Researcher: What are the two chains?

Modeller: The target is a bacterial 3-hydroxyacyl-ACP dehydratase, an enzyme of fatty acid synthesis; the chain shown may be one domain of it. The binder is a 94-residue helical miniprotein.

Target sequence: MIERDELCRRIPHGGSMCLLDRVLKWNNRRIICEAVSHRDKSNPLSCDGALSSVVAIEYGAQAMAIHGSMLAENNEIAGQASYLAAVHDVEFKVSWLHDIDHPVTIRAERLIGGAKGIIYQFSLHALSRLLVQGRVTVMMSAQQHQR
Starting binder sequence: DELEDAVESFGRELVERFIEERGEDEEAFQKLAEEAIELAVKIAKYAYKNEKYKEEALRFLKSEENVDRAFERYRDDPRSLILTLAALATAFLL

Modelled complex:
Amino acid sequence: MIERDELCRRIPHGGSMCLLDRVLKWNNRRIICEAVSHRDKSNPLSCDGALSSVVAIEYGAQAMAIHGSMLAENNEIAGQASYLAAVHDVEFKVSWLHDIDHPVTIRAERLIGGAKGIIYQFSLHALSRLLVQGRVTVMMSAQQHQR
Amino acid sequence: DELEDAVESFGRELVERFIEERGEDEEAFQKLAEEAIELAVKIAKYAYKNEKYKEEALRFLKSEENVDRAFERYRDDPRSLILTLAALATAFLL
Repeated sequence: MIERDELCRRIPHGGSMCLLDRVLKWNNRRIICEAVSHRDKSNPLSCDGALSSVVAIEYGAQAMAIHGSMLAENNEIAGQASYLAAVHDVEFKVSWLHDIDHPVTIRAERLIGGAKGIIYQFSLHALSRLLVQGRVTVMMSAQQHQR
Repeated sequence: DELEDAVESFGRELVERFIEERGEDEEAFQKLAEEAIELAVKIAKYAYKNEKYKEEALRFLKSEENVDRAFERYRDDPRSLILTLAALATAFLL
């Protein structure tokens, strides 16, 4: 289990833009995180106290960034800059996140990896309730080079 | 700032192309597009702490070839493109 102070150092955002609160578990194929920031009125991605379910994509992206950082640190992959290149197959089961009265669980799982990039499946749940799911293609930066 | 402006310009260019090609005024598509662009701009506002990401994102977003490529790739699935725009300002460092 990894707490907020450590996990936020693994993503390019800080302060309230770090949306995740802890890593519950992870392995070489997946990461499971938890967040309560969807209920926080100071959430930088909210508008007038409302948090659109489209924001679930950013929750997934942060989980994937943490997963990639941990894999690189554990020598499972080379440390390389990467970019979110595409989001597809997204299903929104709710319109809003701010009124979900339970911590959300963010799951990100690597489906395919290779020279062109990595496909993740991601989902957000409150307990057993699916809120949002989708797929993300992450590409490696050509400028990341042995420095 | 420059990154926020680039994100907004890239997104608006793509949305305008979809509207021109389809010749349709779909309220749901326009609402989703506005929401996605607003989200991307907000993310860009907080992404400045990563200078390497900012430089690469600016190169990507200012390229007309990348606008053309994105439009062609998602011509038949504008919803997925709009959702991808929401994440364009995000960088992953592994």

Researcher: What does the binder face on the target?

Modeller: Mostly a nonpolar surface. The target offers a helix running from Val54 to Ala65, a strand from Ser82 to His88, and loops around Pro12 to Met17 and Pro44 to Ser46. Polar openings are few: the side chains of Ser52 and Glu58, and some exposed backbone. In the starting design, binder Leu39 and Leu83 lie against the target helix, Tyr46 sits on Met17 and Pro44, and Thr90 hydrogen-bonds to Glu58. Structures and outcomes here are both computed, not measured: a structure prediction model scores each interface, and those scores decide how the variants compare.

Researcher: The first trial combines Glu35→His, Ser80→Tyr and Leu93→Tyr. Does this variant bind the target less well than the starting design, our first running best?

Modeller: Yes, it is predicted to bind less well, so the starting design stays. Glu35, on helix 2, hydrogen-bonds to target Ser52, while Ser80 and Leu93 only graze the target. The variant's predicted pose is too uncertain to read contacts from, so the cause stays open, and the three substitutions can't be separated.

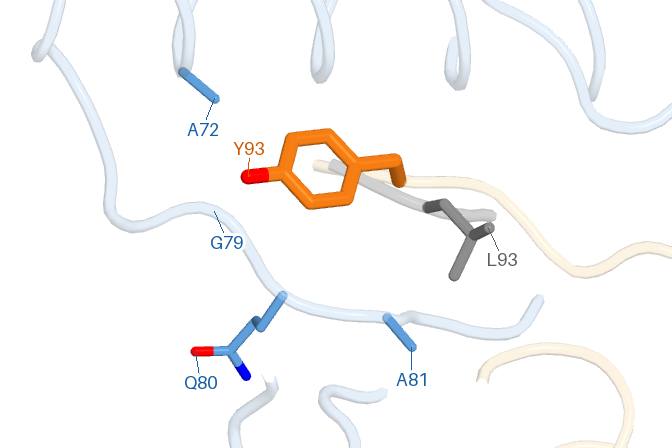
Leu93→Tyr near target Ala72, Gly79, Gln80 and Ala81, with the old side chain in gray, the new one in orange and the target's residues in blue. Here and below, any dashes link polar atoms that lie close in one sampled model; a bond that most other predictions lack is treated as absent in the text.

Researcher: Next come Leu39→Val, Thr84→Phe and Leu93→Gly. How do these substitutions alter the interaction?

Modeller: The predicted interaction is strongly enhanced, and this variant becomes the running best. On helix 2, Val39 keeps Val54 and Val55 but gives up Leu45. On helix 5, Thr84 loses its hydrogen bond to the backbone of target Val87, and Phe84 instead covers target Leu84 and Val87. Gly93 still makes only light contact. Nearby, binder Arg73 and Tyr74 gain hydrogen bonds to the backbone of target Ala85 and Val87. A likely contributor is the larger nonpolar surface of Phe84, though the trial doesn't isolate it.

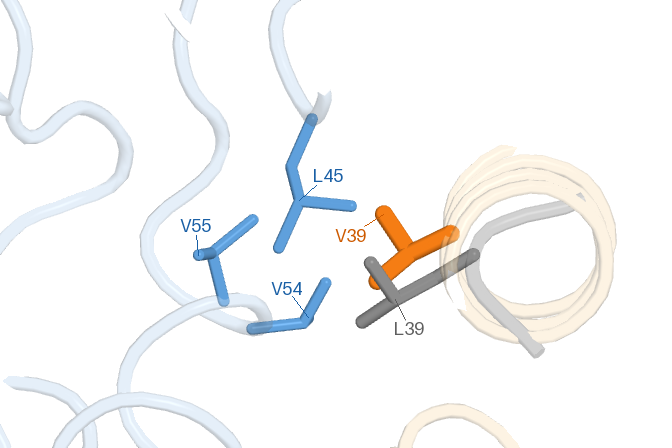
Leu39→Val beside target Leu45, Val54 and Val55.

Researcher: If we introduced Tyr74→Phe, Ala86→Met and Leu94→Phe, should we expect the binder to improve?

Modeller: No, expect a steep decline; the running best is kept. Phe74, on helix 4, lacks the hydroxyl and loses the hydrogen bond to the backbone of target Val87, resting on Ala86 instead. Met86 reaches Val55 as well as Val54. At the C-terminal end, Phe94 leaves Arg10 and Ile11 for Gly68, Ser82 and Val138, and its backbone pairing with Ala81 disappears. The lost hydrogen bonds plausibly matter more than the added bulk, but no single substitution can be blamed.

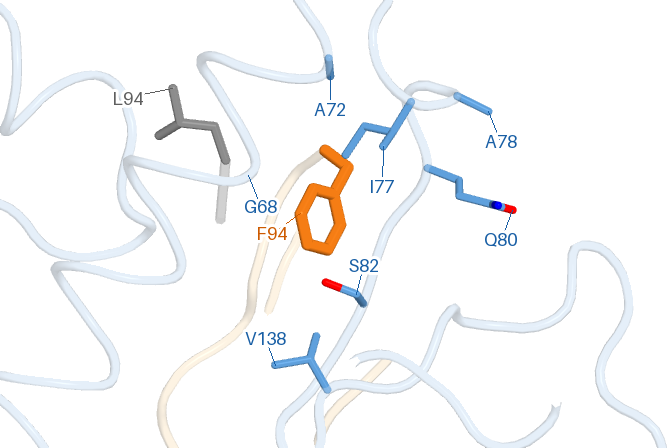
Leu94→Phe, with the old binder laid onto the new pose, near target Gly68, Ser82 and Val138.

Researcher: Now Lys42→Glu, Arg79→Trp and Phe92→Tyr. Does this variant bind less well than the running best?

Modeller: Yes, far less well by prediction, and it is set aside. Lys42 had rested on target Leu45 and hydrogen-bonded to the backbone of Ser46; Arg79 had lain against Val90; Phe92 had filled a pocket formed by Ile57, Ala61, Met64, Leu84 and Val138. The whole pose shifts, and none of the three replacements holds a lasting contact. One inference is that Tyr92's added hydroxyl suits that nonpolar pocket poorly, but the other two changes could equally drive the shift.

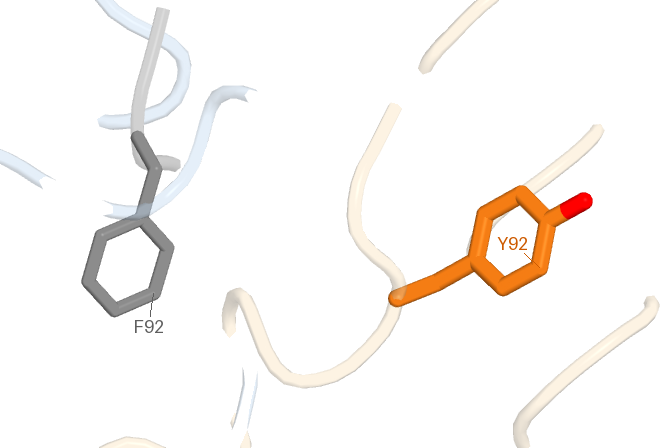
Phe92→Tyr, with the old binder laid onto the new pose; no target residue is close enough to be drawn.

Researcher: The next trial pairs Ala36→Val with Tyr48→Phe. How does the interaction change?

Modeller: It is greatly diminished in the prediction, so the running best is unchanged. Val36, on helix 2, gains firmer contact with target Val54, but neighboring Val39 loses its own hold there. In the loop, Tyr48 had lain against target His13, and Phe48 no longer does. Losing the polar hydroxyl may weaken the match to histidine, though Val36 may be at fault instead.

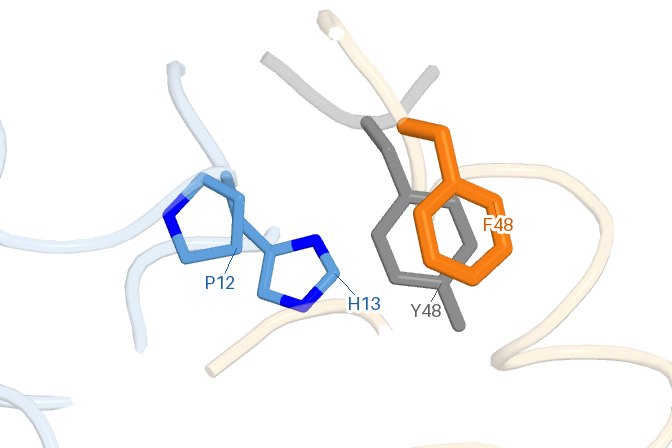
Tyr48→Phe near target Pro12 and His13.

Researcher: If we introduced Tyr46→Trp, Lys49→Ala and Lys52→Arg, should we expect improvement?

Modeller: No, expect no meaningful change; the running best carries on. Trp46 covers the same target residues as Tyr46, Met17 and Pro44. Ala49 loses the backbone hydrogen bond and most of the contact that Lys49 made with Pro12, and Arg52 only brushes Gln143. A broad aromatic ring at 46 seems to serve in either form, which may help offset what is lost at 49.

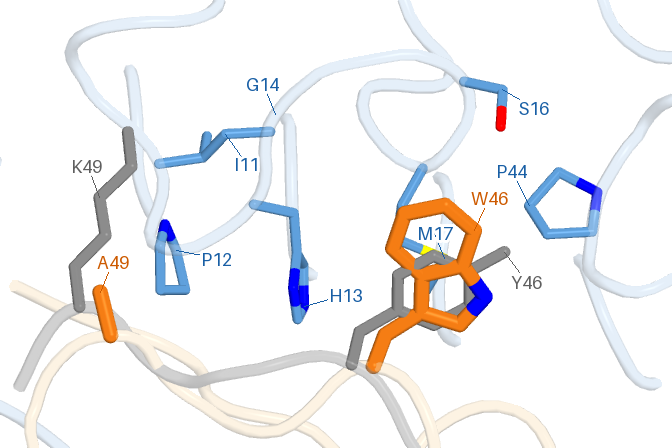
Tyr46→Trp and Lys49→Ala around target Pro12, His13, Met17 and Pro44.

Researcher: Then Tyr46→Phe with Asn50→Leu. Does the variant bind less well than the running best?

Modeller: No, it is predicted to bind better, and it becomes the new running best. The contacts explain little: Phe46 rests on Met17 and Pro44 just as Tyr46 did, and residue 50 makes no lasting contact before or after. Perhaps Phe46 benefits from shedding a hydroxyl that had no visible partner on the target, but Leu50 arrives at the same time and may share the credit.

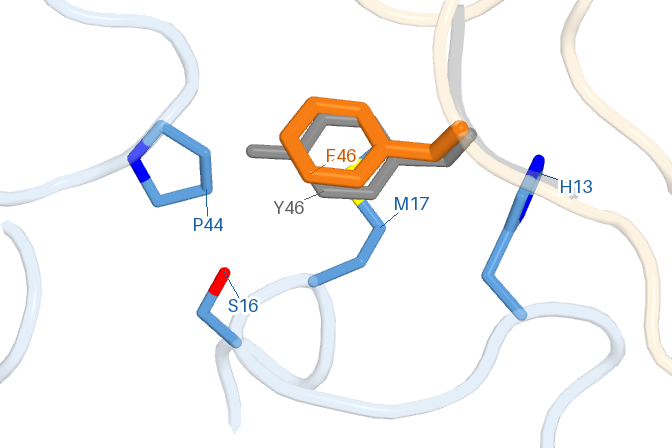
Tyr46→Phe near target His13, Ser16, Met17 and Pro44.

Researcher: With Phe46 and Leu50 now in place, how do Lys54→Ala and Thr90→Ser alter the interaction?

Modeller: They leave it essentially unaltered by prediction, and the running best stays. Residue 54, on helix 3, has no lasting contact with either side chain. In the C-terminal loop, Thr90 hydrogen-bonds to target Glu58, and Ser90 does the same. Serine keeps the hydroxyl, which is probably the feature that counts here.

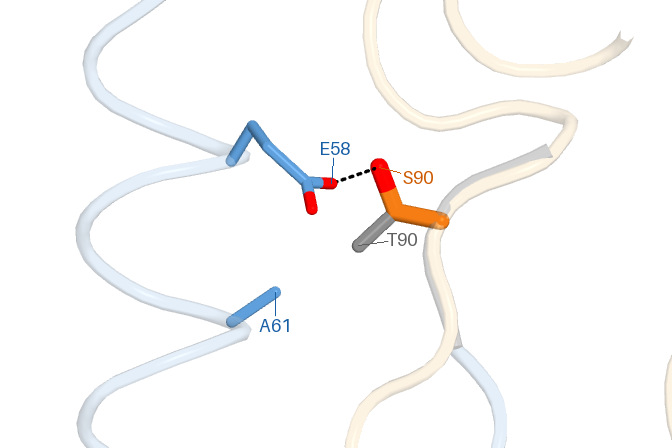
Thr90→Ser beside target Glu58 and Ala61.

Researcher: If we introduced Phe46→Tyr, Asp68→Arg and Leu83→Asp, should we expect the binder to improve?

Modeller: No, expect a severe decline, with no change to the running best. Leu83, on helix 5, is buried among target Val54, Ile57, Val87, Val90, Phe92 and Phe122, whereas Asp68 touches nothing lasting. The variant has no trustworthy pose, so its new contacts are unknown. A negative charge is a poor match for that nonpolar setting, which may account for much of the drop.

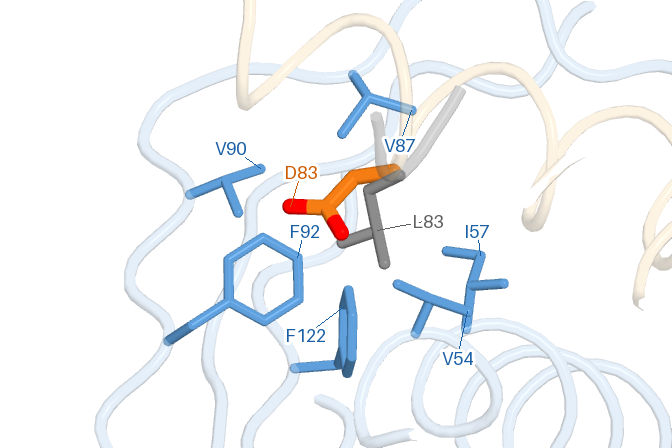
Leu83→Asp, with the variant laid onto the earlier design's pose, among target Val54, Ile57, Val87, Val90, Phe92 and Phe122.

Researcher: Next, Lys52→Glu and Phe92→Gly. Does this variant bind less well than the running best?

Modeller: Yes, it is predicted to bind less well, and it isn't carried forward. Phe92 fills the pocket of Ile57, Ala61, Met64, Leu84, Val136 and Val138; Gly92 merely skims Ser82 and Tyr83. Glu52 also drops Lys52's contact with target Ala81. Leu94 picks up Ala61 and backbone hydrogen bonds to Ser82, evidently without making up the difference. The emptied pocket is the likelier cause, though residue 52 changes too.

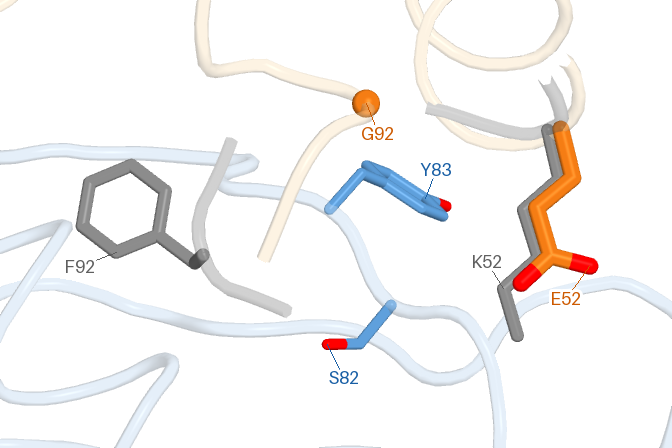
Phe92→Gly and Lys52→Glu, with the old binder laid onto the new pose, near target Ser82 and Tyr83.

Researcher: How do Phe46→Tyr, Leu83→Asp and Ala91→Phe together alter the interaction?

Modeller: They diminish it sharply in the prediction, and the running best holds. Asp83 keeps only Ile57 and Phe92 of Leu83's six target neighbors. Tyr46 still covers Met17 and Pro44, and its backbone gains a hydrogen bond to His13. Phe91 trades Pro12 for Tyr83. The charge at 83 again looks ill suited to nonpolar surroundings, but three changes are mixed here.

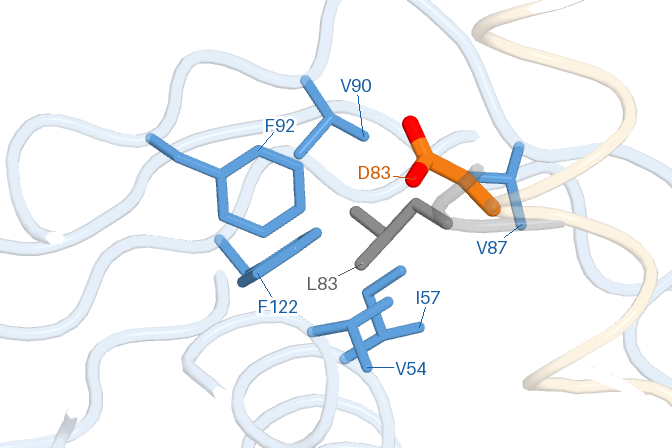
Leu83→Asp among target Val54, Ile57, Val87, Val90, Phe92 and Phe122.

Researcher: Leave Phe46 alone, then. If we introduced just Leu83→Asp and Ala91→Phe, should we expect improvement?

Modeller: No, expect a large decline again; the running best remains. Restoring Tyr46 is therefore not needed for a drop of this size. Asp83 touches Ile57, Val87, Val90 and Phe92 but loses Val54 and Phe122, while Phe91 moves to Ala65 and Leu84, and the pose shifts. Charge at 83 remains a reasonable suspect, with Phe91 not cleared.

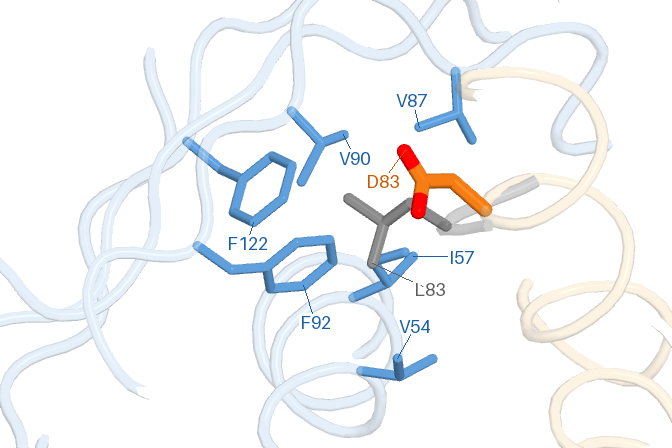
Leu83→Asp, without a change at 46, near target Val54, Ile57, Val87, Val90, Phe92 and Phe122.

Researcher: Now Leu32→Glu, Tyr48→Lys and Tyr74→Lys. Does the variant bind less well than the running best?

Modeller: Yes, much less well by prediction, so it is dropped. Before the change, Leu32 only skirts target Val54, Tyr48 lies on His13, and Tyr74 hydrogen-bonds to the backbone of Val87. No dependable pose emerges afterward, so the contacts can't show which loss matters. Two aromatic rings are gone and three charges added, any of which might contribute.

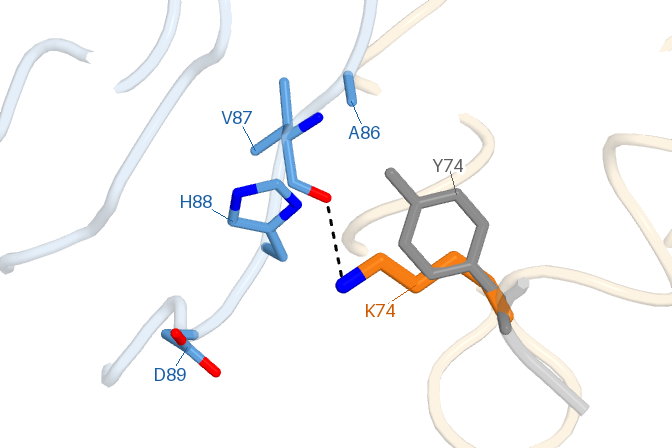
Tyr74→Lys near target Ala86, Val87, His88 and Asp89.

Researcher: The next trial joins Tyr53→Leu and Phe60→Leu, both on helix 3. How is the interaction altered?

Modeller: It is heavily diminished by prediction, and the running best is retained. Tyr53 lies across target Pro12 and Ala81, while Phe60 only just meets Tyr83. The variant's pose can't be relied on, so its contacts say nothing firm. Leucine is nonpolar but lacks an aromatic ring, and losing that flat surface at 53 may hurt; the change at 60 clouds the matter.

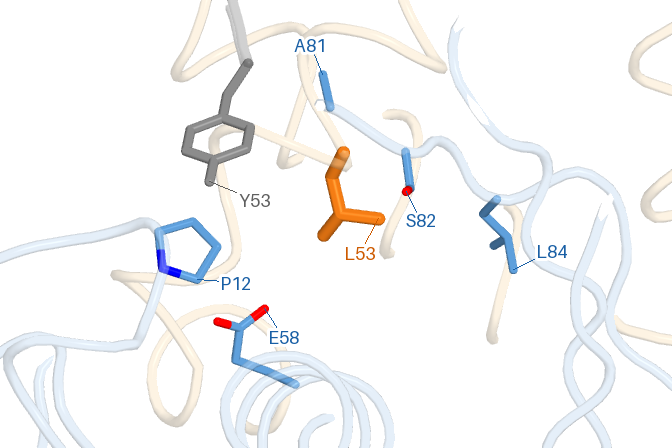
Tyr53→Leu, with the variant laid onto the earlier design's pose, near target Pro12, Ala81 and Leu84.

Researcher: If we introduced Glu26→Asp, Phe46→Tyr and Ala86→Val, should we expect the binder to improve?

Modeller: No, expect a marked decline, leaving the running best as it is. Residue 26 has no lasting contact either way, and Tyr46 covers the same Met17 and Pro44 as Phe46. Val86, on helix 5, adds Ile57 to Ala86's contact with Val54, yet neighboring Leu83 loses Val87 and Phe122. The extra bulk at 86 may disturb Leu83, but the trial can't prove it.

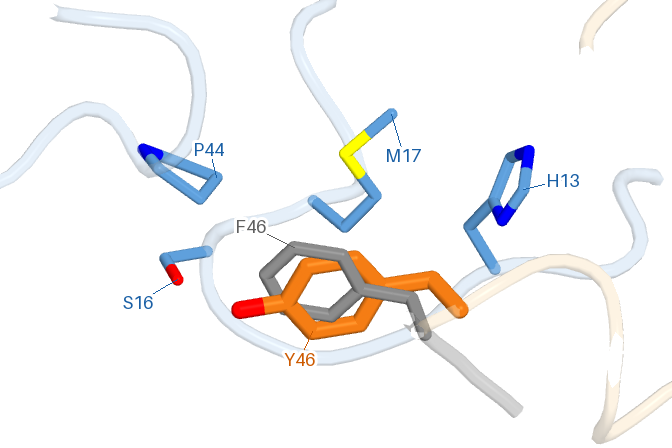
Phe46→Tyr near target His13, Ser16, Met17 and Pro44.

Researcher: Phe92→Gly returns, this time with Ala47→Gly. Does this variant bind less well than the running best?

Modeller: Yes, less well by prediction, and it goes no further. Gly47's backbone gains a hydrogen bond to target His13, but Gly92 retains only faint contact with Tyr83, Leu84 and Val138. Arg73 also loses its hydrogen bond to the backbone of Ala85. Phe92→Gly now accompanies a predicted loss with two different partners, which strengthens the case that the pocket needs a large nonpolar side chain.

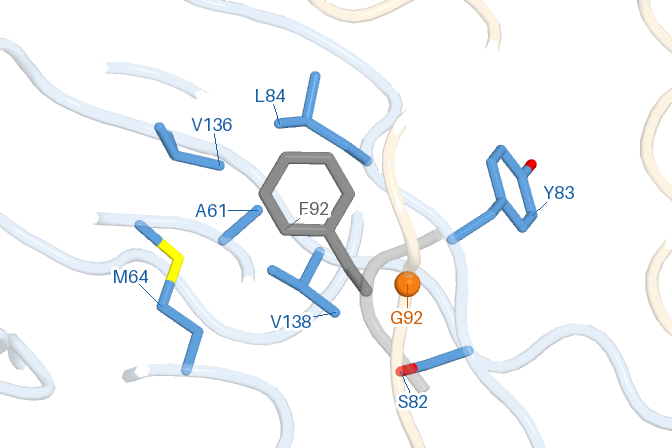
Phe92→Gly near target Ala61, Met64, Leu84, Val136 and Val138.

Researcher: And Ile82→Leu with Leu83→Glu: how do they alter the interaction?

Modeller: They diminish it drastically in the prediction, and the running best stands. Ile82 lies against target Phe92, and Leu83 has its six nonpolar neighbors. The new pose is too doubtful to interpret. Glutamate brings the same negative charge as aspartate, so the same mismatch is a fair inference, though Leu82 may play a part.

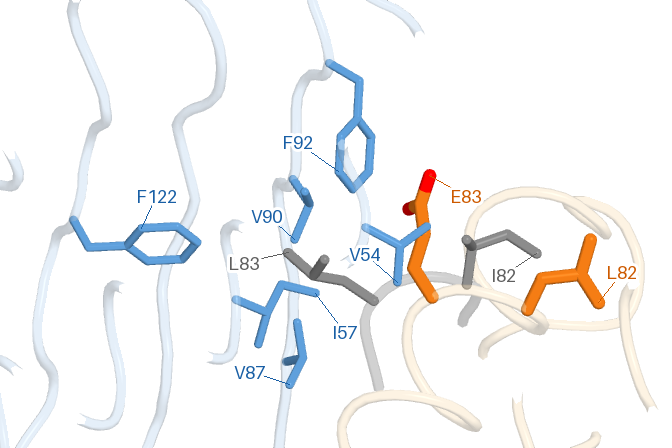
Leu83→Glu and Ile82→Leu near target Val54, Ile57, Val87, Val90, Phe92 and Phe122.

Researcher: Which design is the overall best, then?

Modeller: The one carrying Leu39→Val, Tyr46→Phe, Asn50→Leu, Thr84→Phe and Leu93→Gly, predicted to be far better than the start.

Final binder sequence: DELEDAVESFGRELVERFIEERGEDEEAFQKLAEEAIEVAVKIAKFAYKLEKYKEEALRFLKSEENVDRAFERYRDDPRSLILFLAALATAFGL

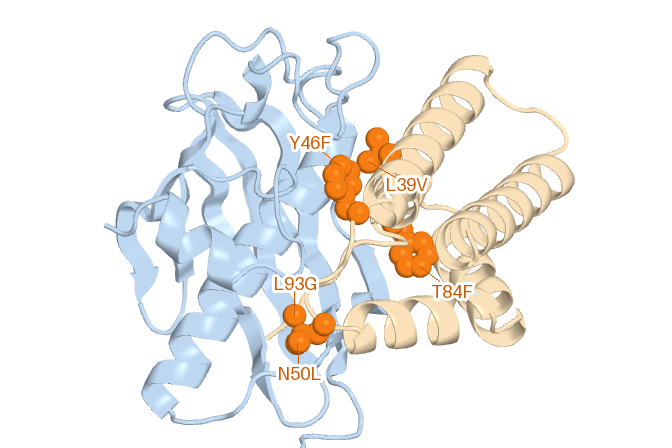
The whole final complex, with the target in pale blue, the binder in pale orange and the side chains that differ from the start as orange spheres.

Researcher: What does this target want from a binder?

Modeller: The predictions favor nonpolar side chains over its helix and strand. Position 83 wants leucine: every trial placing aspartate or glutamate there falls far behind, though always with other changes. Position 92 wants phenylalanine; glycine empties the pocket, and tyrosine appears only in a losing combination. Phe84 and Val39 belong to a strongly improved set, but their separate shares are unknown.

Researcher: And around the edges?

Modeller: Position 46 wants an aromatic ring against Met17 and Pro44. Phenylalanine is in the best design, tryptophan roughly matches tyrosine in mixed company, and the returns to tyrosine always come with other changes. Tyrosines at 48, 53 and 74 are worth keeping, since each replacement occurs in a much weaker variant. At 90, a small hydroxyl side chain serves, whether threonine or serine, to reach Glu58. Lys42 suits the exposed backbone of Ser46, and glutamate there loses that contact.

Researcher: What should a designer avoid?

Modeller: Above all, negative charge facing the nonpolar patch at 83. Be wary too of extra bulk at 86, where valine and methionine both appear in much weaker variants, and of phenylalanine at 91, tested only alongside Leu83→Asp. Gaining a contact is no guarantee: several weaker variants gain some while losing others. Single substitutions would settle much of the remaining doubt, and only experiment can show whether the final design binds.